Target, a DUF2493 domain-containing protein from Mesorhizobium: MKVLVCGGRDFTDHAFVHAELDRLHAQHHFEVVIEGDARGVDRIAGEWARARGVELMVFPADWKGEGRHAALIRNERMLRDGKPDLVVGFPGGGGTWYTCSLAEKLGVTVIRLA

Starting minibinder: MRLSRRIRRKIRKVVKRIFRRIVGDSDPREFEEFLDFFEDFLDDVDDEHPFEVDDDDDDDELSEETLADYQPILERMFEFFKERSRRR

In silico complex, binder last:
């Protein structure tokens, strides 16, 4: 199962992110974690994946080539090219909202954690 | 960090112009809800990668380059905002 993990760049509760990913991993058996290489949840999810031996697929934004909408396009690539089976959204802002909303539109199961 | 009030005023002008172009006539309440989501998204973008903005007091418009950056964001976010409202 491939999981896309998103959340706020200022959400830094490592223990919460790790505990929730451990719980979901036990249930879903994650093979790949997809994340956008932003501060906060994205990097914590990457640390979790490395610590658990889960493959990591990272989608950085192309700020130089795409300007201000690079983050939006990166989030679209995570869904389009990453093809997650599940999206897990930790507390976050508009970027997290957008990713979760797009996933729902595409019919991907979304777990929103508050 | 949040965008400055001066930049927010310039952004509001751009957003209203582009929103009207995409939607035509608009319900003022619908526009304000959309604007709230859009500004929150822009705060996230600015926090991840701050872009320089020409904030000259004598210029009440954004550059063509900045406008080109915002328009695709607005179009995509408006589609999702409307889609969520219709799904209720």

Every structure and binding outcome described here is a computational prediction, and none was measured in an assay.

In round 1, when F to W at position 37, F to E at position 41 and F to E at position 51 were applied to the binder, predicted binding went down. Neither this variant nor the starting design settled into a reliable pose, so no contacts could explain the drop. The starting design remained the baseline.

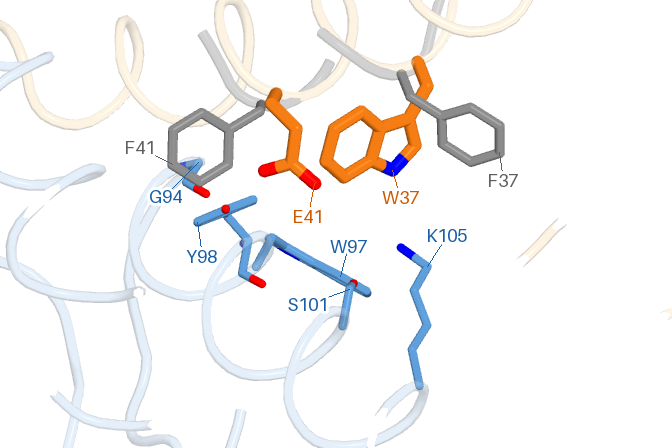
The mutations at binder positions 37 and 41 near target G94, W97 and Y98, with the old binder laid onto the new pose, old side chains in gray, new ones in orange and target residues in blue. These views use one predicted model apiece and draw its polar contacts as dashes; the discussion ignores those that don't recur across predictions.

In round 2, scoring M to S at position 1, P to R at position 72 and R to M at position 87 suggested better predicted binding. The binder now had a defined pose, with its R72 against target H69, while its S1 and M87 made no lasting contact. Position 72 lay in the third helix, and since proline disrupts helices, replacing it may have steadied that segment. All three mutations entered the baseline.

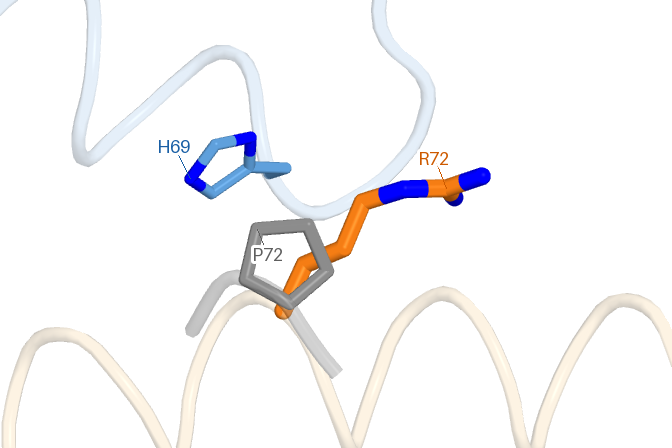
P to R at binder position 72, with target H69.

The round 3 variant, with F to Y at position 37 and H to Y at position 49, was predicted to bind more tightly than the baseline. In the second helix, binder Y37 kept the contact with target W97 and added G94. In the following loop, the histidine had touched only target W63, whereas Y49 also reached G67 and R68, plausibly because of its larger ring. Binder D46 and D47 gained salt bridges to target R68 and R9, respectively. Both mutations were carried forward.

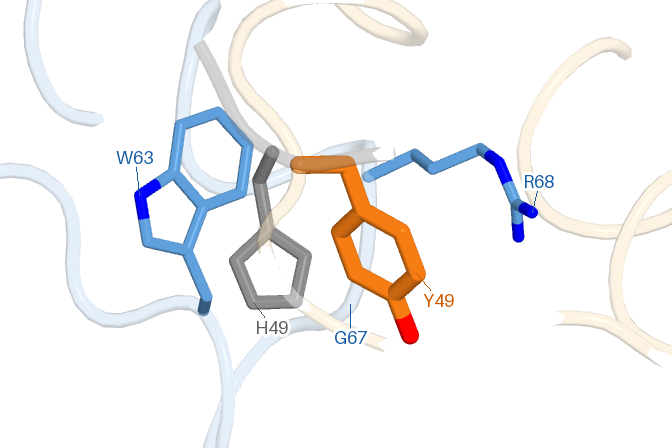
H to Y at binder position 49, with target W63, G67 and R68.

In round 4, Y to N at position 49, D to S at position 69 and Y to M at position 70 left the binder with far weaker predicted binding. The model could no longer place it with confidence. All three original residues had touched target R68, with binder D69 supplying both a salt bridge and a hydrogen bond to its backbone. Removing two rings and a negative charge from around one arginine was probably too much at once. The baseline stood.

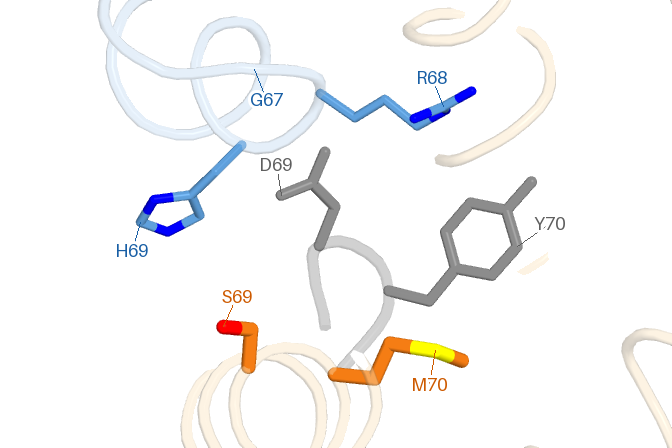
The mutations at binder positions 69 and 70 near target G67, R68 and H69, with the variant laid onto the earlier design's pose.

When round 5 applied R to E at position 72 and I to V at position 73, predicted binding fell. Binder E72 still lay against target H69, so the contacts said little about the charge reversal. The shorter V73 kept target H69 and L72 but no longer reached R68, and binder M77 lost target Y98. Looser packing along the third helix may have been the cost, and neither mutation was kept.

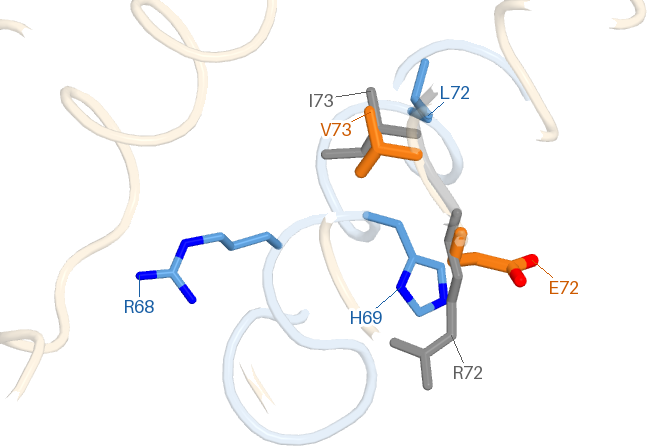
The mutations at binder positions 72 and 73, with target R68, H69 and L72.

Scoring round 6, E to P at position 48 and F to M at position 80, pointed to much poorer predicted binding. No dependable pose remained. Binder E48 had rested against target A38 and W63 and formed a salt bridge with R74, while binder F80 had covered target Y98, L102 and K105. Proline removed the charge and could have distorted the end of the second helix, although its effect could not be separated from the methionine's. Both were discarded.

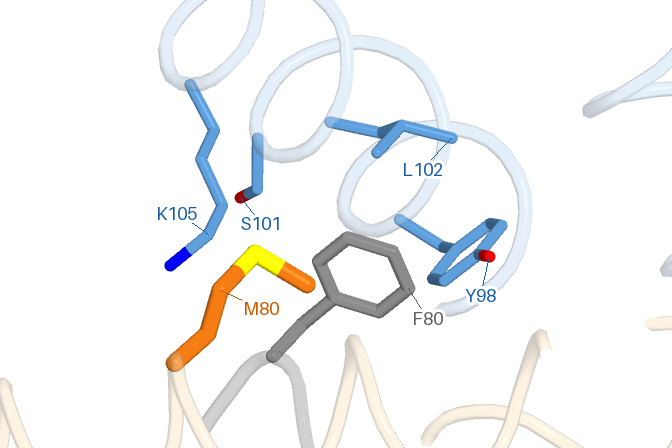
F to M at binder position 80, with target Y98, L102 and K105.

The round 7 variant, carrying D to R at position 46 and Y to Q at position 49, was expected to bind less tightly than the baseline. Binder D46 had paired with target R68, but an arginine, which shares that residue's charge, made no stable contact. Binder Q49 held on to target W63 alone, and binder D69 lost its hydrogen bond to the backbone of target R68. A weaker hold around that arginine was a likely explanation. The baseline was unchanged.

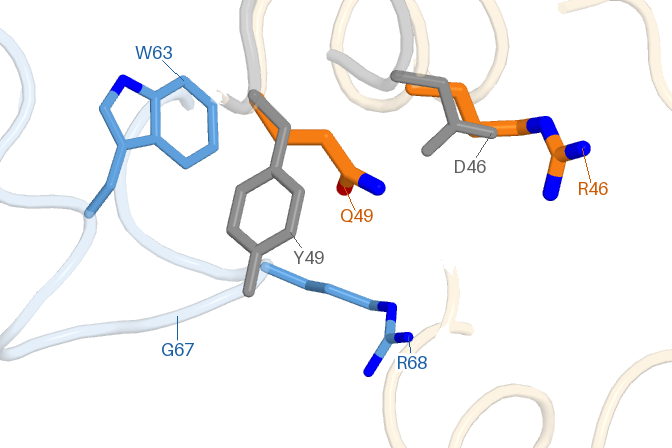
The mutations at binder positions 46 and 49, with target W63, G67 and R68.

In round 8, V to T at position 45, D to E at position 46 and D to E at position 47 probably left binding much as it was, according to the prediction. Binder T45 added target W63 and A71 to its R68 contact, and binder E46 preserved the salt bridge to R68. Binder E47 kept a bridge to target R39 but lost the one to R9 and came near the like-charged D10. Gains and losses may have cancelled, and the mutations were not adopted.

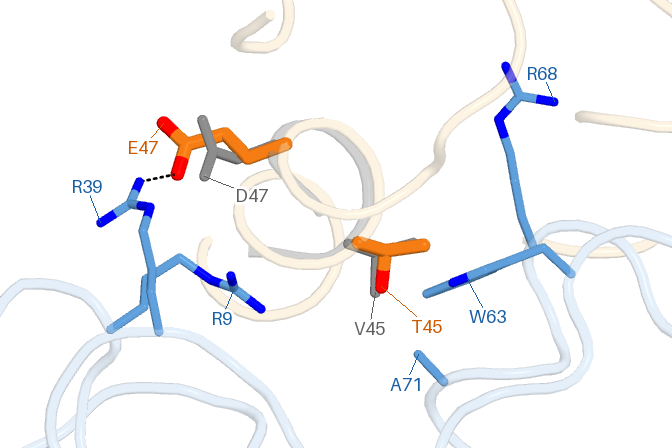
The mutations at binder positions 45 and 47, with target R9, R39, W63, R68 and A71.

With F to T at position 41 and F to M at position 81 applied in round 9, predicted binding stayed flat. Binder F41 had spanned target A71, L72, G94 and G95, whereas the small threonine reached only G94. Binder F81 had merely grazed target W97, and methionine found no regular partner. The contacts did not explain why so much packing could go at no apparent cost. The baseline kept both phenylalanines.

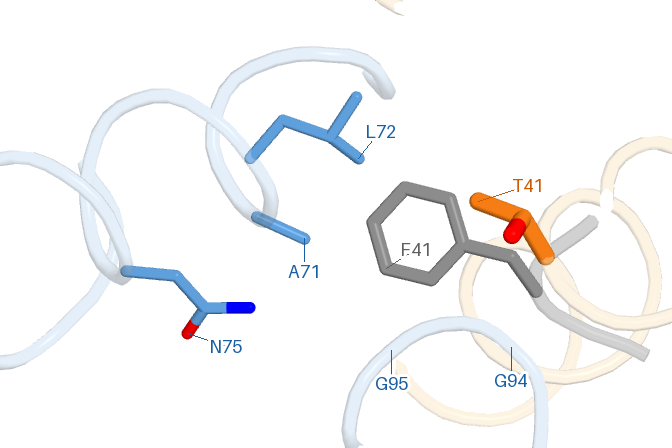
F to T at binder position 41, with target A71, L72, G94 and G95.

In round 10, scoring M to R at position 87 suggested no change in predicted binding. Neither side chain, near the binder's C terminus, engaged the target consistently. This mutation restored the starting residue, implying that the round 2 gain owed more to position 72 or position 1. M87 stayed in the baseline.

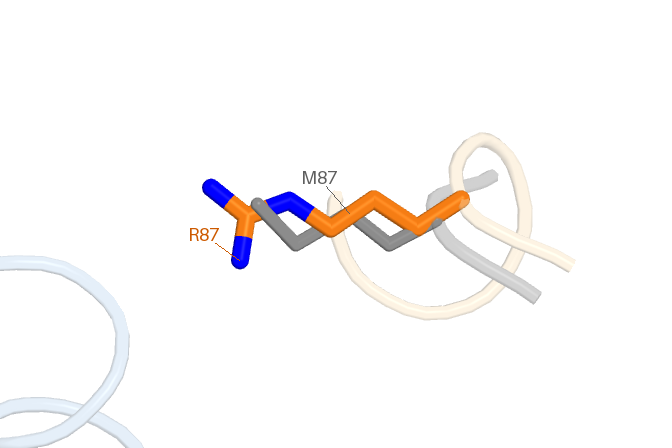
M to R at binder position 87, with no target residue close enough to be drawn.

The round 11 variant, with R to M at position 2 and E to F at position 48, was predicted to bind far less tightly than the baseline. Binder M2 removed a like-charge approach to target R9, which in principle should have helped. Binder F48, however, kept only target W63, giving up A38 and the salt bridge to R74. Binder Y49 and P50 also came away from target W63, and binder D46 lost its bridge to target R68, suggesting that the bulky ring had crowded its neighbors. The variant was dropped.

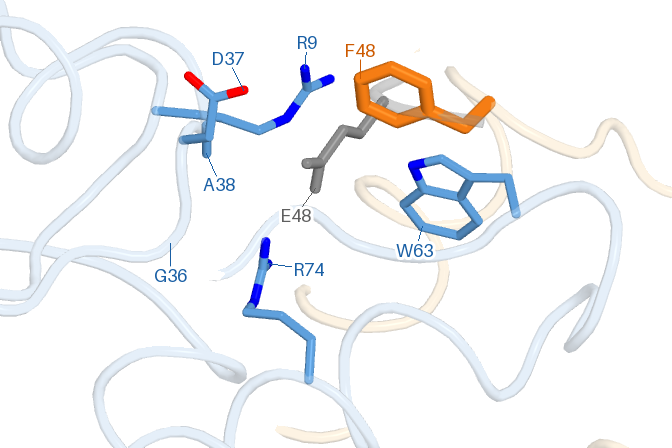
E to F at binder position 48, with target A38, W63 and R74.

In round 12, V to Y at position 45, E to F at position 48 and Y to Q at position 49 left predicted binding much weaker. The pose became too uncertain to yield contacts. The mutations put rings where binder V45 had met target R68 and binder E48 had met target R74, while removing the ring at 49. Both F48 and Q49 had appeared in earlier setbacks, so Y45 could not be judged separately. The baseline held.

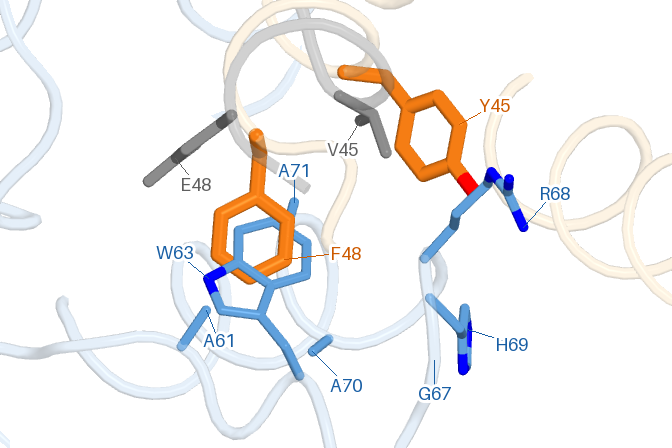
The mutations at binder positions 45 and 48 near target W63, R68 and A71, with the variant laid onto the earlier design's pose.

When D to E at position 47 and Y to E at position 49 were applied in round 13, predicted binding declined. The binder shifted, its E47 leaving target R9 and R39 for A38, W63, A71 and a salt bridge with R74. Binder E49 touched only target W63, and binder Y37 lost target G94 and W97. Since E47 had been tolerated in round 8, the missing aromatic ring at 49 was the likelier cause. Neither mutation was retained.

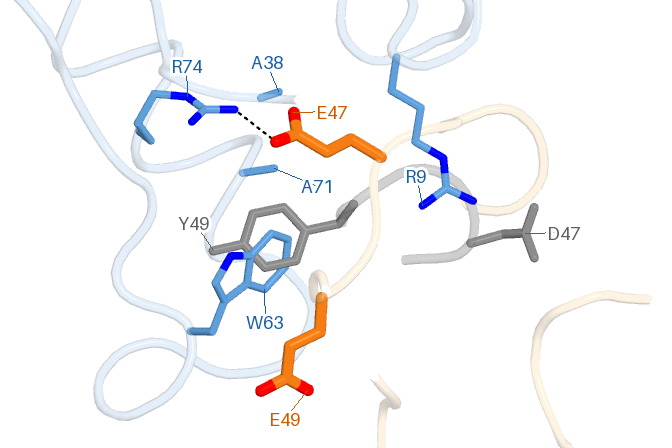
The mutations at binder positions 47 and 49 near target R9, W63 and R74, with the old binder laid onto the new pose.

Scoring I to L at position 11, E to D at position 30 and F to V at position 80 in round 14 indicated better predicted binding. Binder positions 11 and 30 had no persistent target contact before or after. Binder V80 kept target Y98 and L102 and exchanged K105 for S101. A compact side chain may have seated more easily against that target helix, though the other two mutations could have acted through the binder's fold. All three joined the baseline.

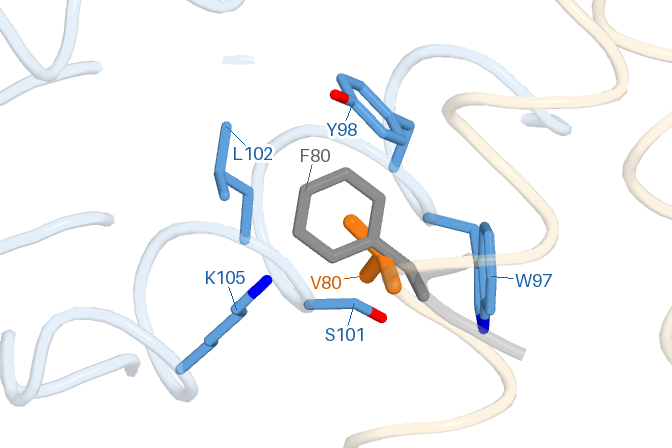
F to V at binder position 80, with target Y98, S101, L102 and K105.

The round 15 variant, with E to L at position 48, Y to W at position 49 and V to H at position 53, was predicted to bind about as tightly as the baseline. Binder W49 reproduced the tyrosine's contacts with target W63, G67 and R68, while H53 lost a marginal touch on R68. Binder L48 gave up the bridge to target R74 but lay against R9 and W63, and binder D54 gained a bridge to target R68. The R74 bridge thus seemed dispensable in this combination. The baseline stayed in place.

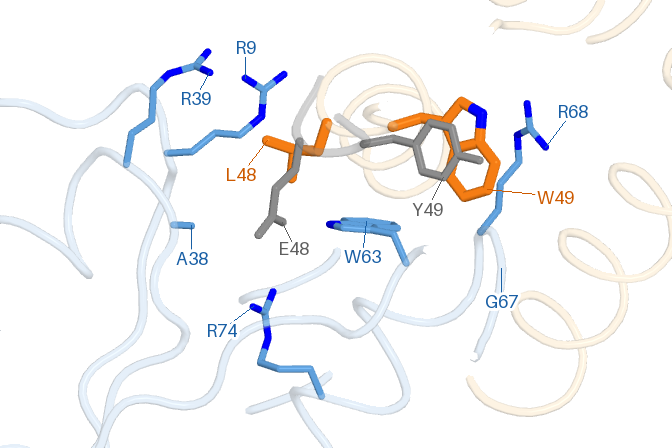
The mutations at binder positions 48 and 49, with target R9, W63, G67, R68 and R74.

In round 16, T to I at position 66 probably left the binder holding the target more tightly, by the model's prediction. In the third helix, isoleucine gave up the threonine's hydrogen bond to target R68 but still rested against it. Further along, binder R76 gained target Y98 and moved clear of the like-charged target R80, although binder M77 and V80 lost target Y98 and L102, respectively. This lone mutation suggested that nonpolar packing on the arginine, or the resettling of the helix, outweighed the hydrogen bond. It was carried forward.

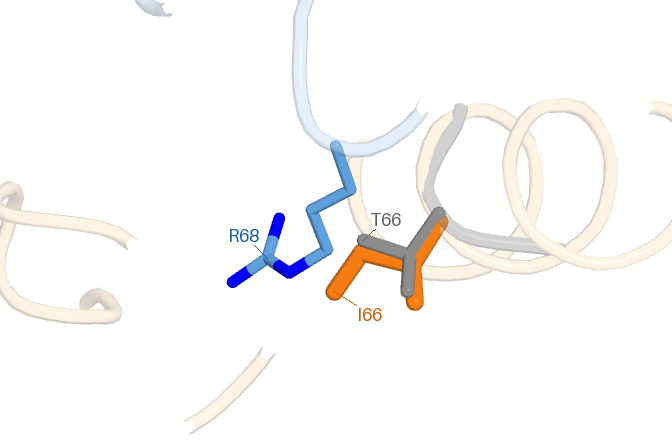
T to I at binder position 66, with target R68.

That variant was the best overall, with a confidently modelled interface and far better predicted binding than the starting design.

Final minibinder: SRLSRRIRRKLRKVVKRIFRRIVGDSDPRDFEEFLDYFEDFLDDVDDEYPFEVDDDDDDDELSEEILADYQRILERMFEVFKERSRMR

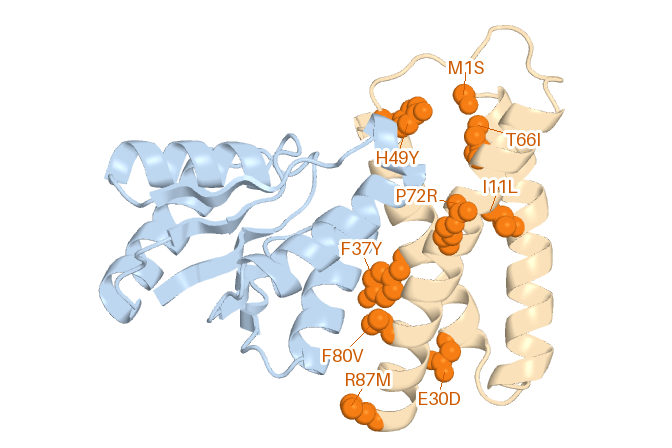
The whole final complex, with the target in pale blue, the binder in pale orange and the side chains that differ from the start as orange spheres.

The predictions favored a binder that surrounded target R68 and the neighboring W63. That meant a large aromatic at binder position 49, either Y or W, and isoleucine over threonine at 66, supported by binder V45, D69, Y70 and I73. They also favored acidic residues along the second helix, where binder D44, D47 and E48 paired with target R9, R39 and R74, respectively, although leucine was tolerated at 48 in one combination. Binder Y37, M77 and a compact V80 covered the target surface from G94 to S101, and binder R72 met target H69. Positions 41, 81 and 87 appeared more forgiving.

The predictions disfavored variants with N, Q or E at binder position 49, P or F at 48, a positive charge at 46, or E72 paired with V73, as well as removing several partners of target R68 together. Most of these preferences came from combined mutations, so they applied more firmly to patches than to single residues.